Designing a nanobody against a gamma-glutamylcyclotransferase family protein

The target is a gamma-glutamylcyclotransferase family protein from Bacillaceae, possibly a single domain of it. All structures and outcomes here are computed predictions, not laboratory measurements.

Target sequence: MKLFVYGTLMTGEGNHFFLTKARRLADRARVKGDLYDTGFGYPALVRGDGDVWGELYEVTSELLPAIDELEGFRAGRNWNLYYRTTTDVITNFGLQKALVYYYNKPVQSGNKIYSGDWKARS

Starting nanobody: QVQLVESGGGLVQAGGSLRLSCGASGTSVSDLIMGWYRQASGKQRELVASILASGYTIYADSVKGRFTISRDNAKNTVYLQMNSLKPEDTAVYYCKAYRGGRGDGDAYWGQGTQVTVSS

Modelled complex:
């Protein structure tokens, strides 16, 4: 399975250790959407027309439930912190279908990360 | 309200063992993502091991096969068994707890316990 990550799971970020055994497919990729700082030490990806930068990984069926736990997602409920779905990921080797977590809580417009890049949020 | 207290640190010779404990109050460790982090002098804090509420465990490559994280729900305590200790393991060890799926930034840290491994 392919997973697009754009926040704390990225290389050099606080939760990257979940992915240290996962194969990195792209060091830099993007999805359509808008990125926000939640103010809690992690970003929010929401639907939108912007570009959000991240990394693409191959994850196993054993690893995915652990990432779901981190992201507060469980299939079949509607009160998840993040919701997991499939999206188009733009890479330097073409368009890829991958899993992604969308933020499922309100965002504040003043917290938008205009670069679309969590590593450039300062 | 939530408090984490580390214990079990100390001075040990290389090749020795220590067991760190992280006692929790104000919450149940069974519901949390628990982790051990360490910070050597002049370095950034790094993950050592983590145990998820589901029981899934993750280890840093530098400690894999030597350290074991575990949880005792009855004692509301998380442990780090450290075997085959090396001088490079010298650091302050911190317990961290957070709930997956929380949007409010509720991670908690202990005060740390010093581990010194002499050659």
């Amino acid at each position: 399975m392919k997973l697009f990550v754009y926040g704390t799971l990225m290389t050099g970020e606080g939760n990257h250790f979940f992915l240290t055994k996962a194969r990195r497919l792209a060091d830099r990729a993007r999805v359509k959407g808008d990125l926000y700082d939640t103010g809690f030490g992690y970003p929010a990806l929401v639907r939108g027309d912007g570009d959000v930068w991240g990394e693409l990984y191959e994850v196993t069926s054993e690893l995915l439930p652990a990432i779901d736990e981190l992201e507060g997602f469980r299939a079949g409920r509607n009160w998840n912190l993040y919701y997991r779905t499939t999206t188009d990921v733009i890479t330097n080797f073409g368009l890829q279908k991958a899993l992604v977590y969308y933020y499922n809580k309100p965002v504040q417009s003043g917290n938008k990360i205009y670069s679309g890049d969590w590593k450039a949020r300062s | 309200q939530v408090q984490l207290v580390e214990s079990g640190g100390g001075l040990v010779q290389a090749g020795g063992s220590l067991r760190l404990s992280c006692g929790a109050s104000g919450t149940s460790v069974s519901d949390l993502i628990m982790g051990w982090y360490r910070q050597a002098s002049g370095k950034q804090r790094e993950l050592v091991a983590s145990i998820l509420a589901s029981g899934y465990t993750i280890y840093a490559d530098s400690v894999k096969g030597r350290f074991t994280i575990s949880r005792d729900n009855a004692k509301n305590t998380v442990y780090l068994q450290m075997n085959s200790l090396k001088p490079e393991d010298t650091a302050v060890y911190y317990c961290k707890a957070y709930r997956g799926g929380r949007g409010d930034g509720d991670a908690y840290w202990g005060q740390g316990t010093q581990v010194t491994v002499s050659s």

Numbering runs sequentially along each chain, without an antibody scheme. The starting design rests its CDR2 loop against target helices. Binder S50, L52 and I58, with framework L47, cover target F17 and F18, while binder Y56 lies on target L63 and A66. Binder A53 and S54 hydrogen-bond to target E69. I33 in CDR1 and Y98 in CDR3 touch target L70, and binder Y98 and G103 hydrogen-bond to target N15 and Y42, respectively. Target K21 forms a salt bridge with binder D61 but also lies near the like-charged binder K64.

1. Substituting I to N at position 33, S to Y at position 50 and D to E at position 104 is predicted to destabilize the complex greatly. No reliable binding geometry emerges. Asparagine may be too polar for target L70, or tyrosine too bulky beside target F17, but their effects cannot be separated.

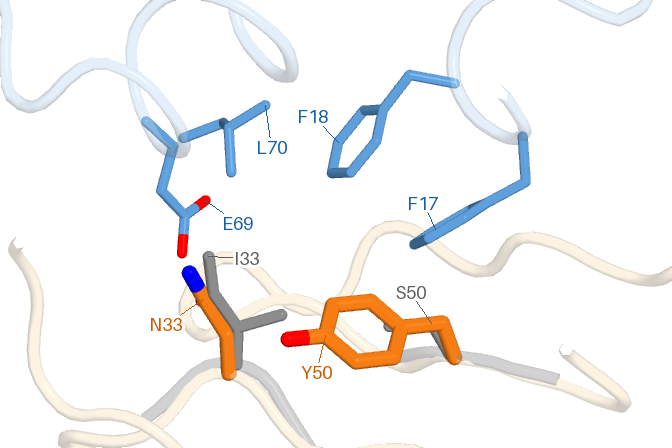
I to N at position 33 and S to Y at position 50, overlaid on the earlier pose, with old side chains gray, new ones orange and target F17, F18, E69 and L70 blue. In every panel, a dashed line is a polar contact in that particular model; some don't hold up in repeat predictions, and the text doesn't count them.

2. For Y to M at position 56, I to L at position 58 and G to F at position 103, the predicted effect is strongly negative. The nanobody cannot be placed confidently. All the replaced residues contacted the target, so altered packing on its helices or a stiffer backbone beside its Y42 could be responsible.

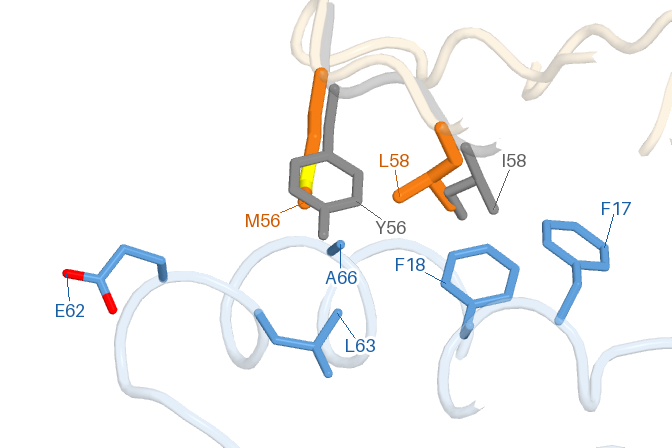
Y to M at position 56 and I to L at position 58, near target F17, F18, L63 and A66.

3. Together, Y to Q at position 56, D to I at position 104 and G to L at position 105 are predicted to weaken binding sharply. The pose becomes uncertain. Of the replaced residues, only Y56 made substantial contact, so losing its ring from target L63 and A66 is one plausible cause.

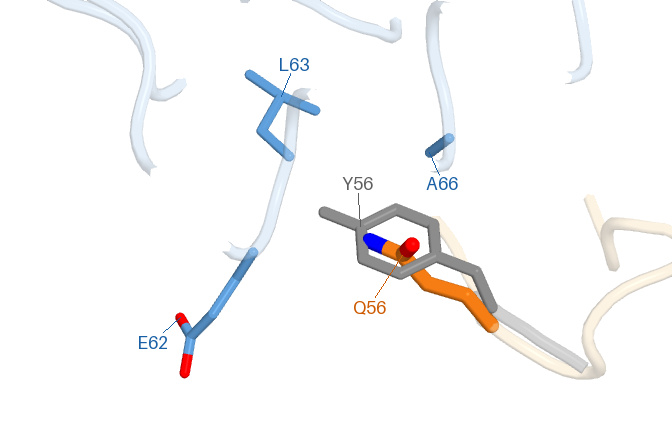
Y to Q at position 56, overlaid on the earlier pose beside target E62, L63 and A66.

4. Substituting L to T at position 52, G to S at position 101 and G to S at position 105 is predicted to stabilize the complex. T52 still touches target F18 and adds a hydrogen bond to target E69. Where the glycines only grazed the surface, S101 meets target Y42 and Y82 and bonds backbone to backbone with target L70, while S105 lies against target F40 and bonds to its backbone. Any of these gains may contribute, and all three substitutions carry forward.

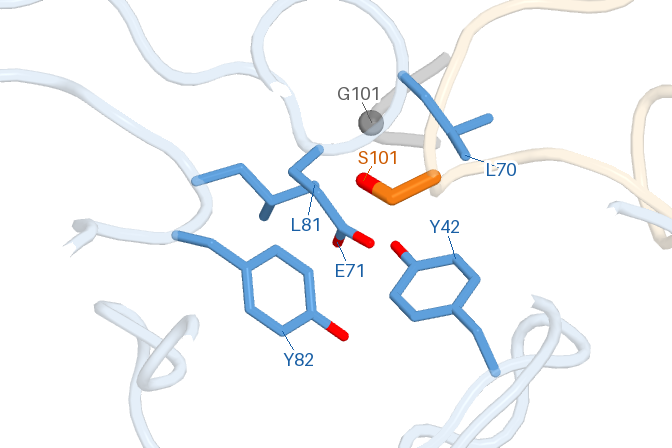
G to S at position 101 near target Y42, L70 and Y82, with the old binder overlaid on the new pose.

5. The predicted effect of A to S at position 53, Y to R at position 98 and G to R at position 100 is strongly negative. Y98 had hydrogen-bonded to target N15, and the backbone of A53 to target E69. Without a dependable pose, no single substitution can be blamed.

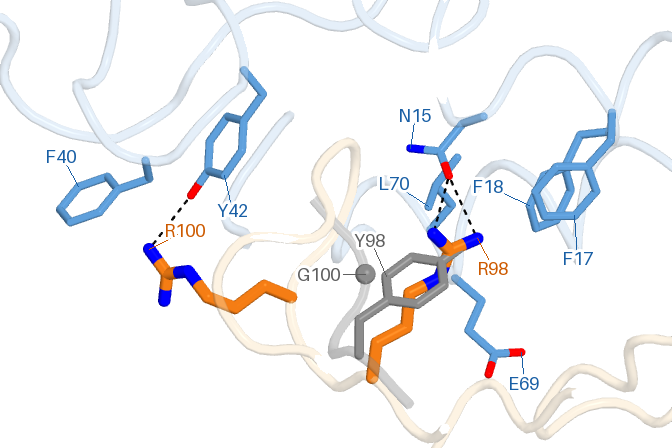
Y to R at position 98 and G to R at position 100, near target N15, Y42, E69 and L70.

6. Combining I to A at position 33, S to T at position 54 and S to R at position 101 is predicted to destabilize the complex severely. Its geometry is unresolved. Alanine offers target L70 less surface, and arginine may not fit where serine met target Y42 and Y82.

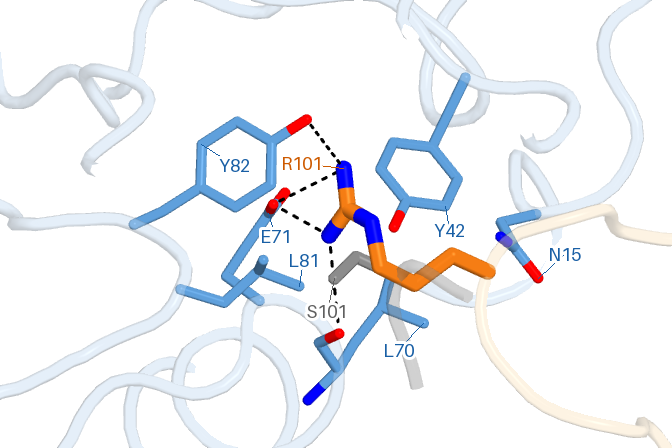
S to R at position 101, near target Y42, L70 and Y82.

7. Alone, A to S at position 53 is predicted to weaken binding greatly. Serine keeps the backbone bond to target E69 and adds one through its hydroxyl. However, binder T52, S101 and S105 lose their packing on target F18, Y42 and F40, respectively. The extra bond seems to come at the expense of the wider fit.

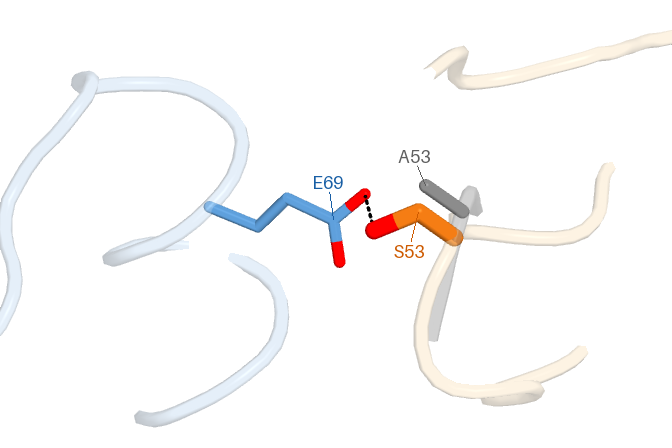
A to S at position 53, beside target E69.

8. With I to L at position 33, the predicted effect is strongly negative. Isoleucine had rested on target L70, and the variant has no trustworthy pose. The side chains differ only in branching, and the contacts do not explain so large a change.

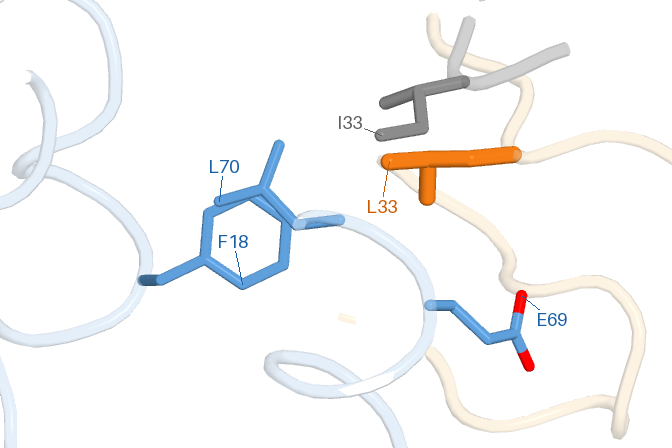
I to L at position 33, near target F18, E69 and L70.

9. Substituting S to F at position 50 is predicted to destabilize the complex. The ring reaches target F18 as well as F17, and binder R102 gains a hydrogen bond to target T8. Yet T52 leaves target F18, and S101 loses its hold on target Y42 and L70, suggesting that the added bulk displaces useful contacts.

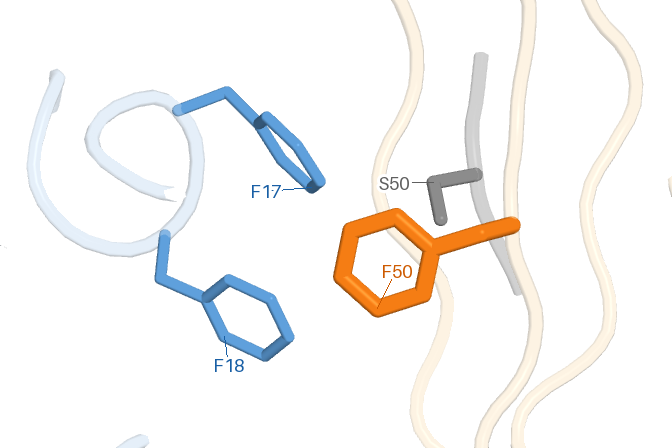
S to F at position 50, beside target F17 and F18.

10. Together, I to P at position 33, I to R at position 58 and S to A at position 101 are predicted to weaken binding severely. No convincing placement is found. Proline could distort CDR1, while arginine brings charge to where isoleucine covered the nonpolar target rings F17 and F18.

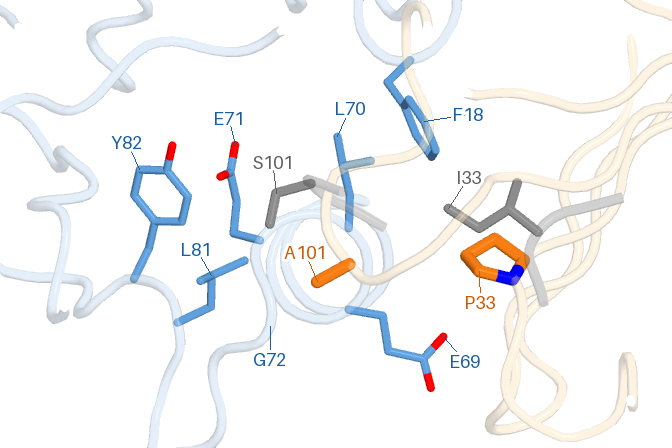
S to A at position 101 and I to P at position 33, near target F18, L70 and Y82.

11. For T to I at position 52, G to N at position 100 and S to R at position 105, the predicted effect is roughly neutral. I52 trades the hydrogen bond to target E69 for broader packing, and N100 settles on target L70 as binder I33 leaves it. R105 bonds to the target backbone at G39 instead of F40. Gains and losses appear to cancel, and the trial 4 variant remains the best design so far.

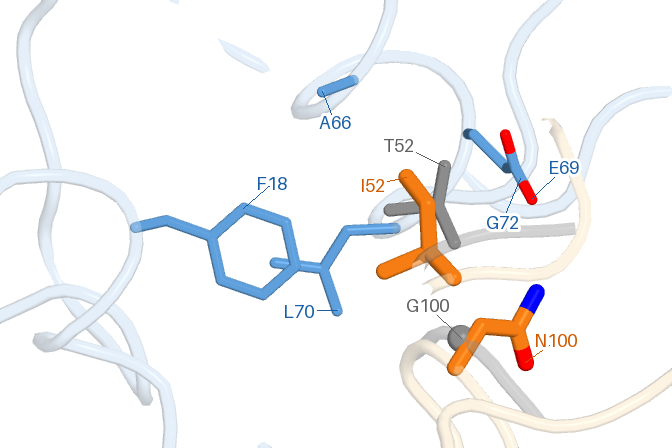
T to I at position 52 and G to N at position 100, near target F18, A66, E69 and L70.

12. Alone, G to R at position 100 is predicted to strengthen binding. Glycine hardly reached the target, whereas arginine forms a salt bridge with its E71, hydrogen-bonds to its T8 and lies against its Y42, L81 and Y82. A long side chain with a positive tip appears to suit this partly nonpolar, partly acidic patch, outweighing contacts lost by binder S101 and S105. The substitution is kept.

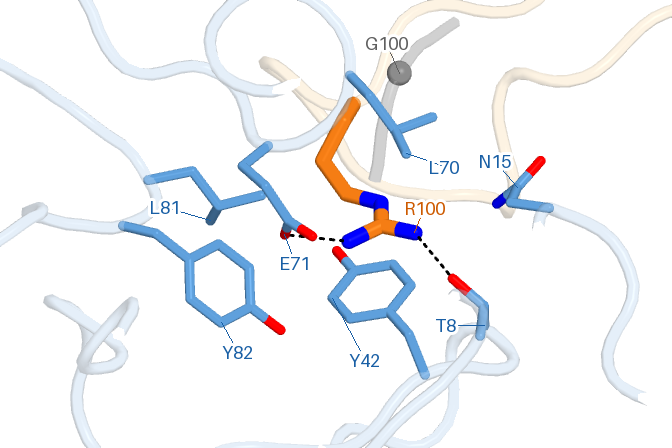
G to R at position 100, among target T8, Y42, E71, L81 and Y82.

13. Combining I to L at position 33, S to G at position 101 and D to A at position 106 is predicted to stabilize the complex. L33 retains target F18 but gives up target E69 and L70. Target Y42 gains a backbone hydrogen bond with G101 and packing from A106. Binder D61 regains its salt bridge to target K21, while R100 leaves target Y82. Leucine was unfavorable in trial 8, so its effect probably depends on its surroundings. All three substitutions enter the best design so far.

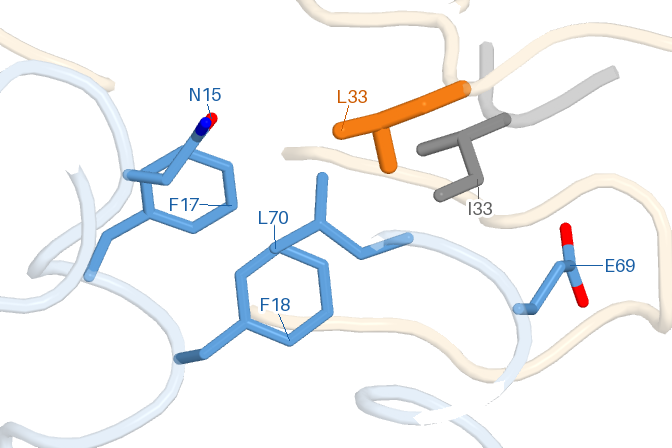
I to L at position 33, near target N15, F17, F18, E69 and L70.

14. Substituting R to A at position 100 is predicted to weaken binding greatly. Alanine cannot keep the bonds to target T8 and E71. The pose shifts, and despite some new packing, binder Y98 and G101 lose their hydrogen bonds to target N15 and Y42. This suggests that arginine anchors the whole loop.

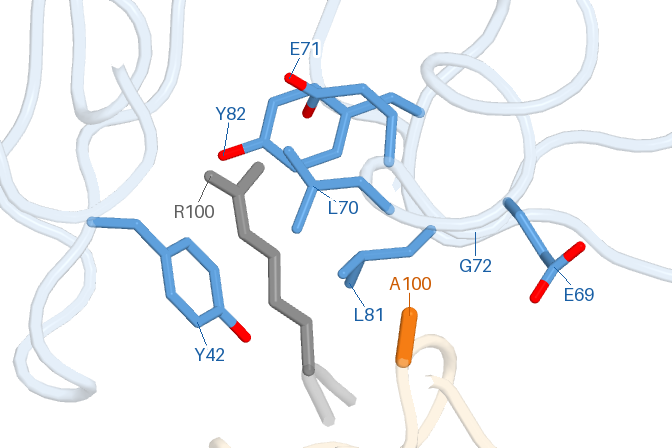
R to A at position 100, near target Y42, E71 and L81.

15. The predicted effect of S to D at position 105 is strongly negative. Aspartate sits more firmly against target F40, but binder Y98 and G101 lose their hydrogen bonds and T52 leaves target F18. Added negative charge may unsettle a loop that binds near acidic target residues, although no direct repulsion appears.

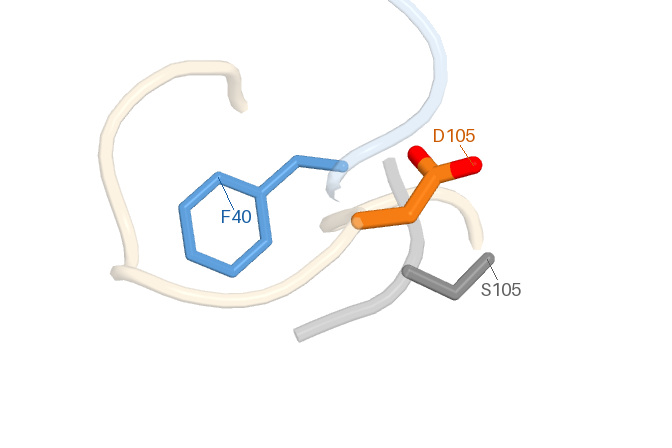
S to D at position 105, beside target F40.

16. Together, Y to R at position 98, R to K at position 100 and S to I at position 105 are predicted to destabilize the complex greatly. R98 still bonds to target N15 but loses target L70. K100 touches target E69 instead of bridging to E71. In the shifted pose, binder I105 and R102 take over target Y42 from G101 and A106. Positive charge alone may not suffice at position 100, though the other substitutions cloud that inference.

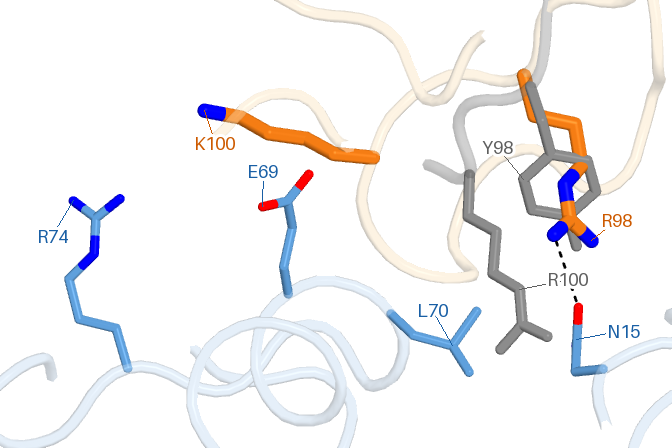
R to K at position 100 and Y to R at position 98 near target N15, E69 and L70, with the old binder overlaid on the new pose.

The best design overall comes from trial 13. It has a confidently modelled interface and is predicted to bind far more strongly than the start. It carries I to L at position 33, L to T at position 52, G to R at position 100, G to S at position 105 and D to A at position 106.

Final nanobody: QVQLVESGGGLVQAGGSLRLSCGASGTSVSDLLMGWYRQASGKQRELVASITASGYTIYADSVKGRFTISRDNAKNTVYLQMNSLKPEDTAVYYCKAYRRGRGDSAAYWGQGTQVTVSS

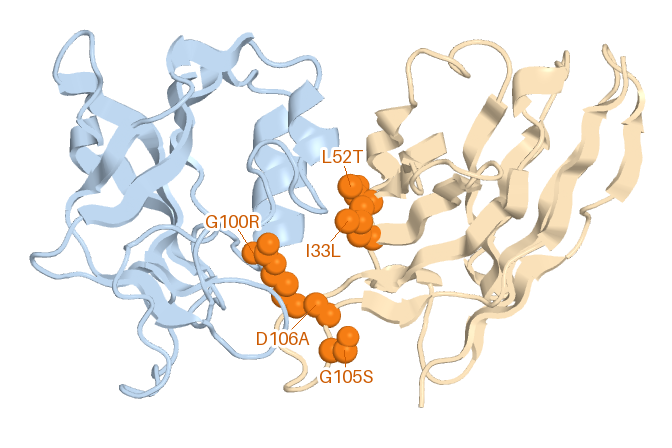
The final complex, with the target pale blue, the binder pale orange and side chains that differ from the start as orange spheres.

Against this target, the predictions favor nonpolar cover for its F17, F18, L63 and A66, supplied by binder L33, L47, Y56 and I58. They favor compact residues at binder positions 50 and 52 to 54, with A53 and S54 hydrogen-bonding to target E69. In CDR3, the clearest preference is arginine at position 100, reaching target T8 and E71. The favored design also has Y98 between target N15 and L70 and small residues at positions 101 and 106 beside target Y42, though these were never varied alone. The predictions argue against phenylalanine at binder position 50, serine at 53, alanine at 100 and aspartate at 105, each of which costs contacts elsewhere in the interface.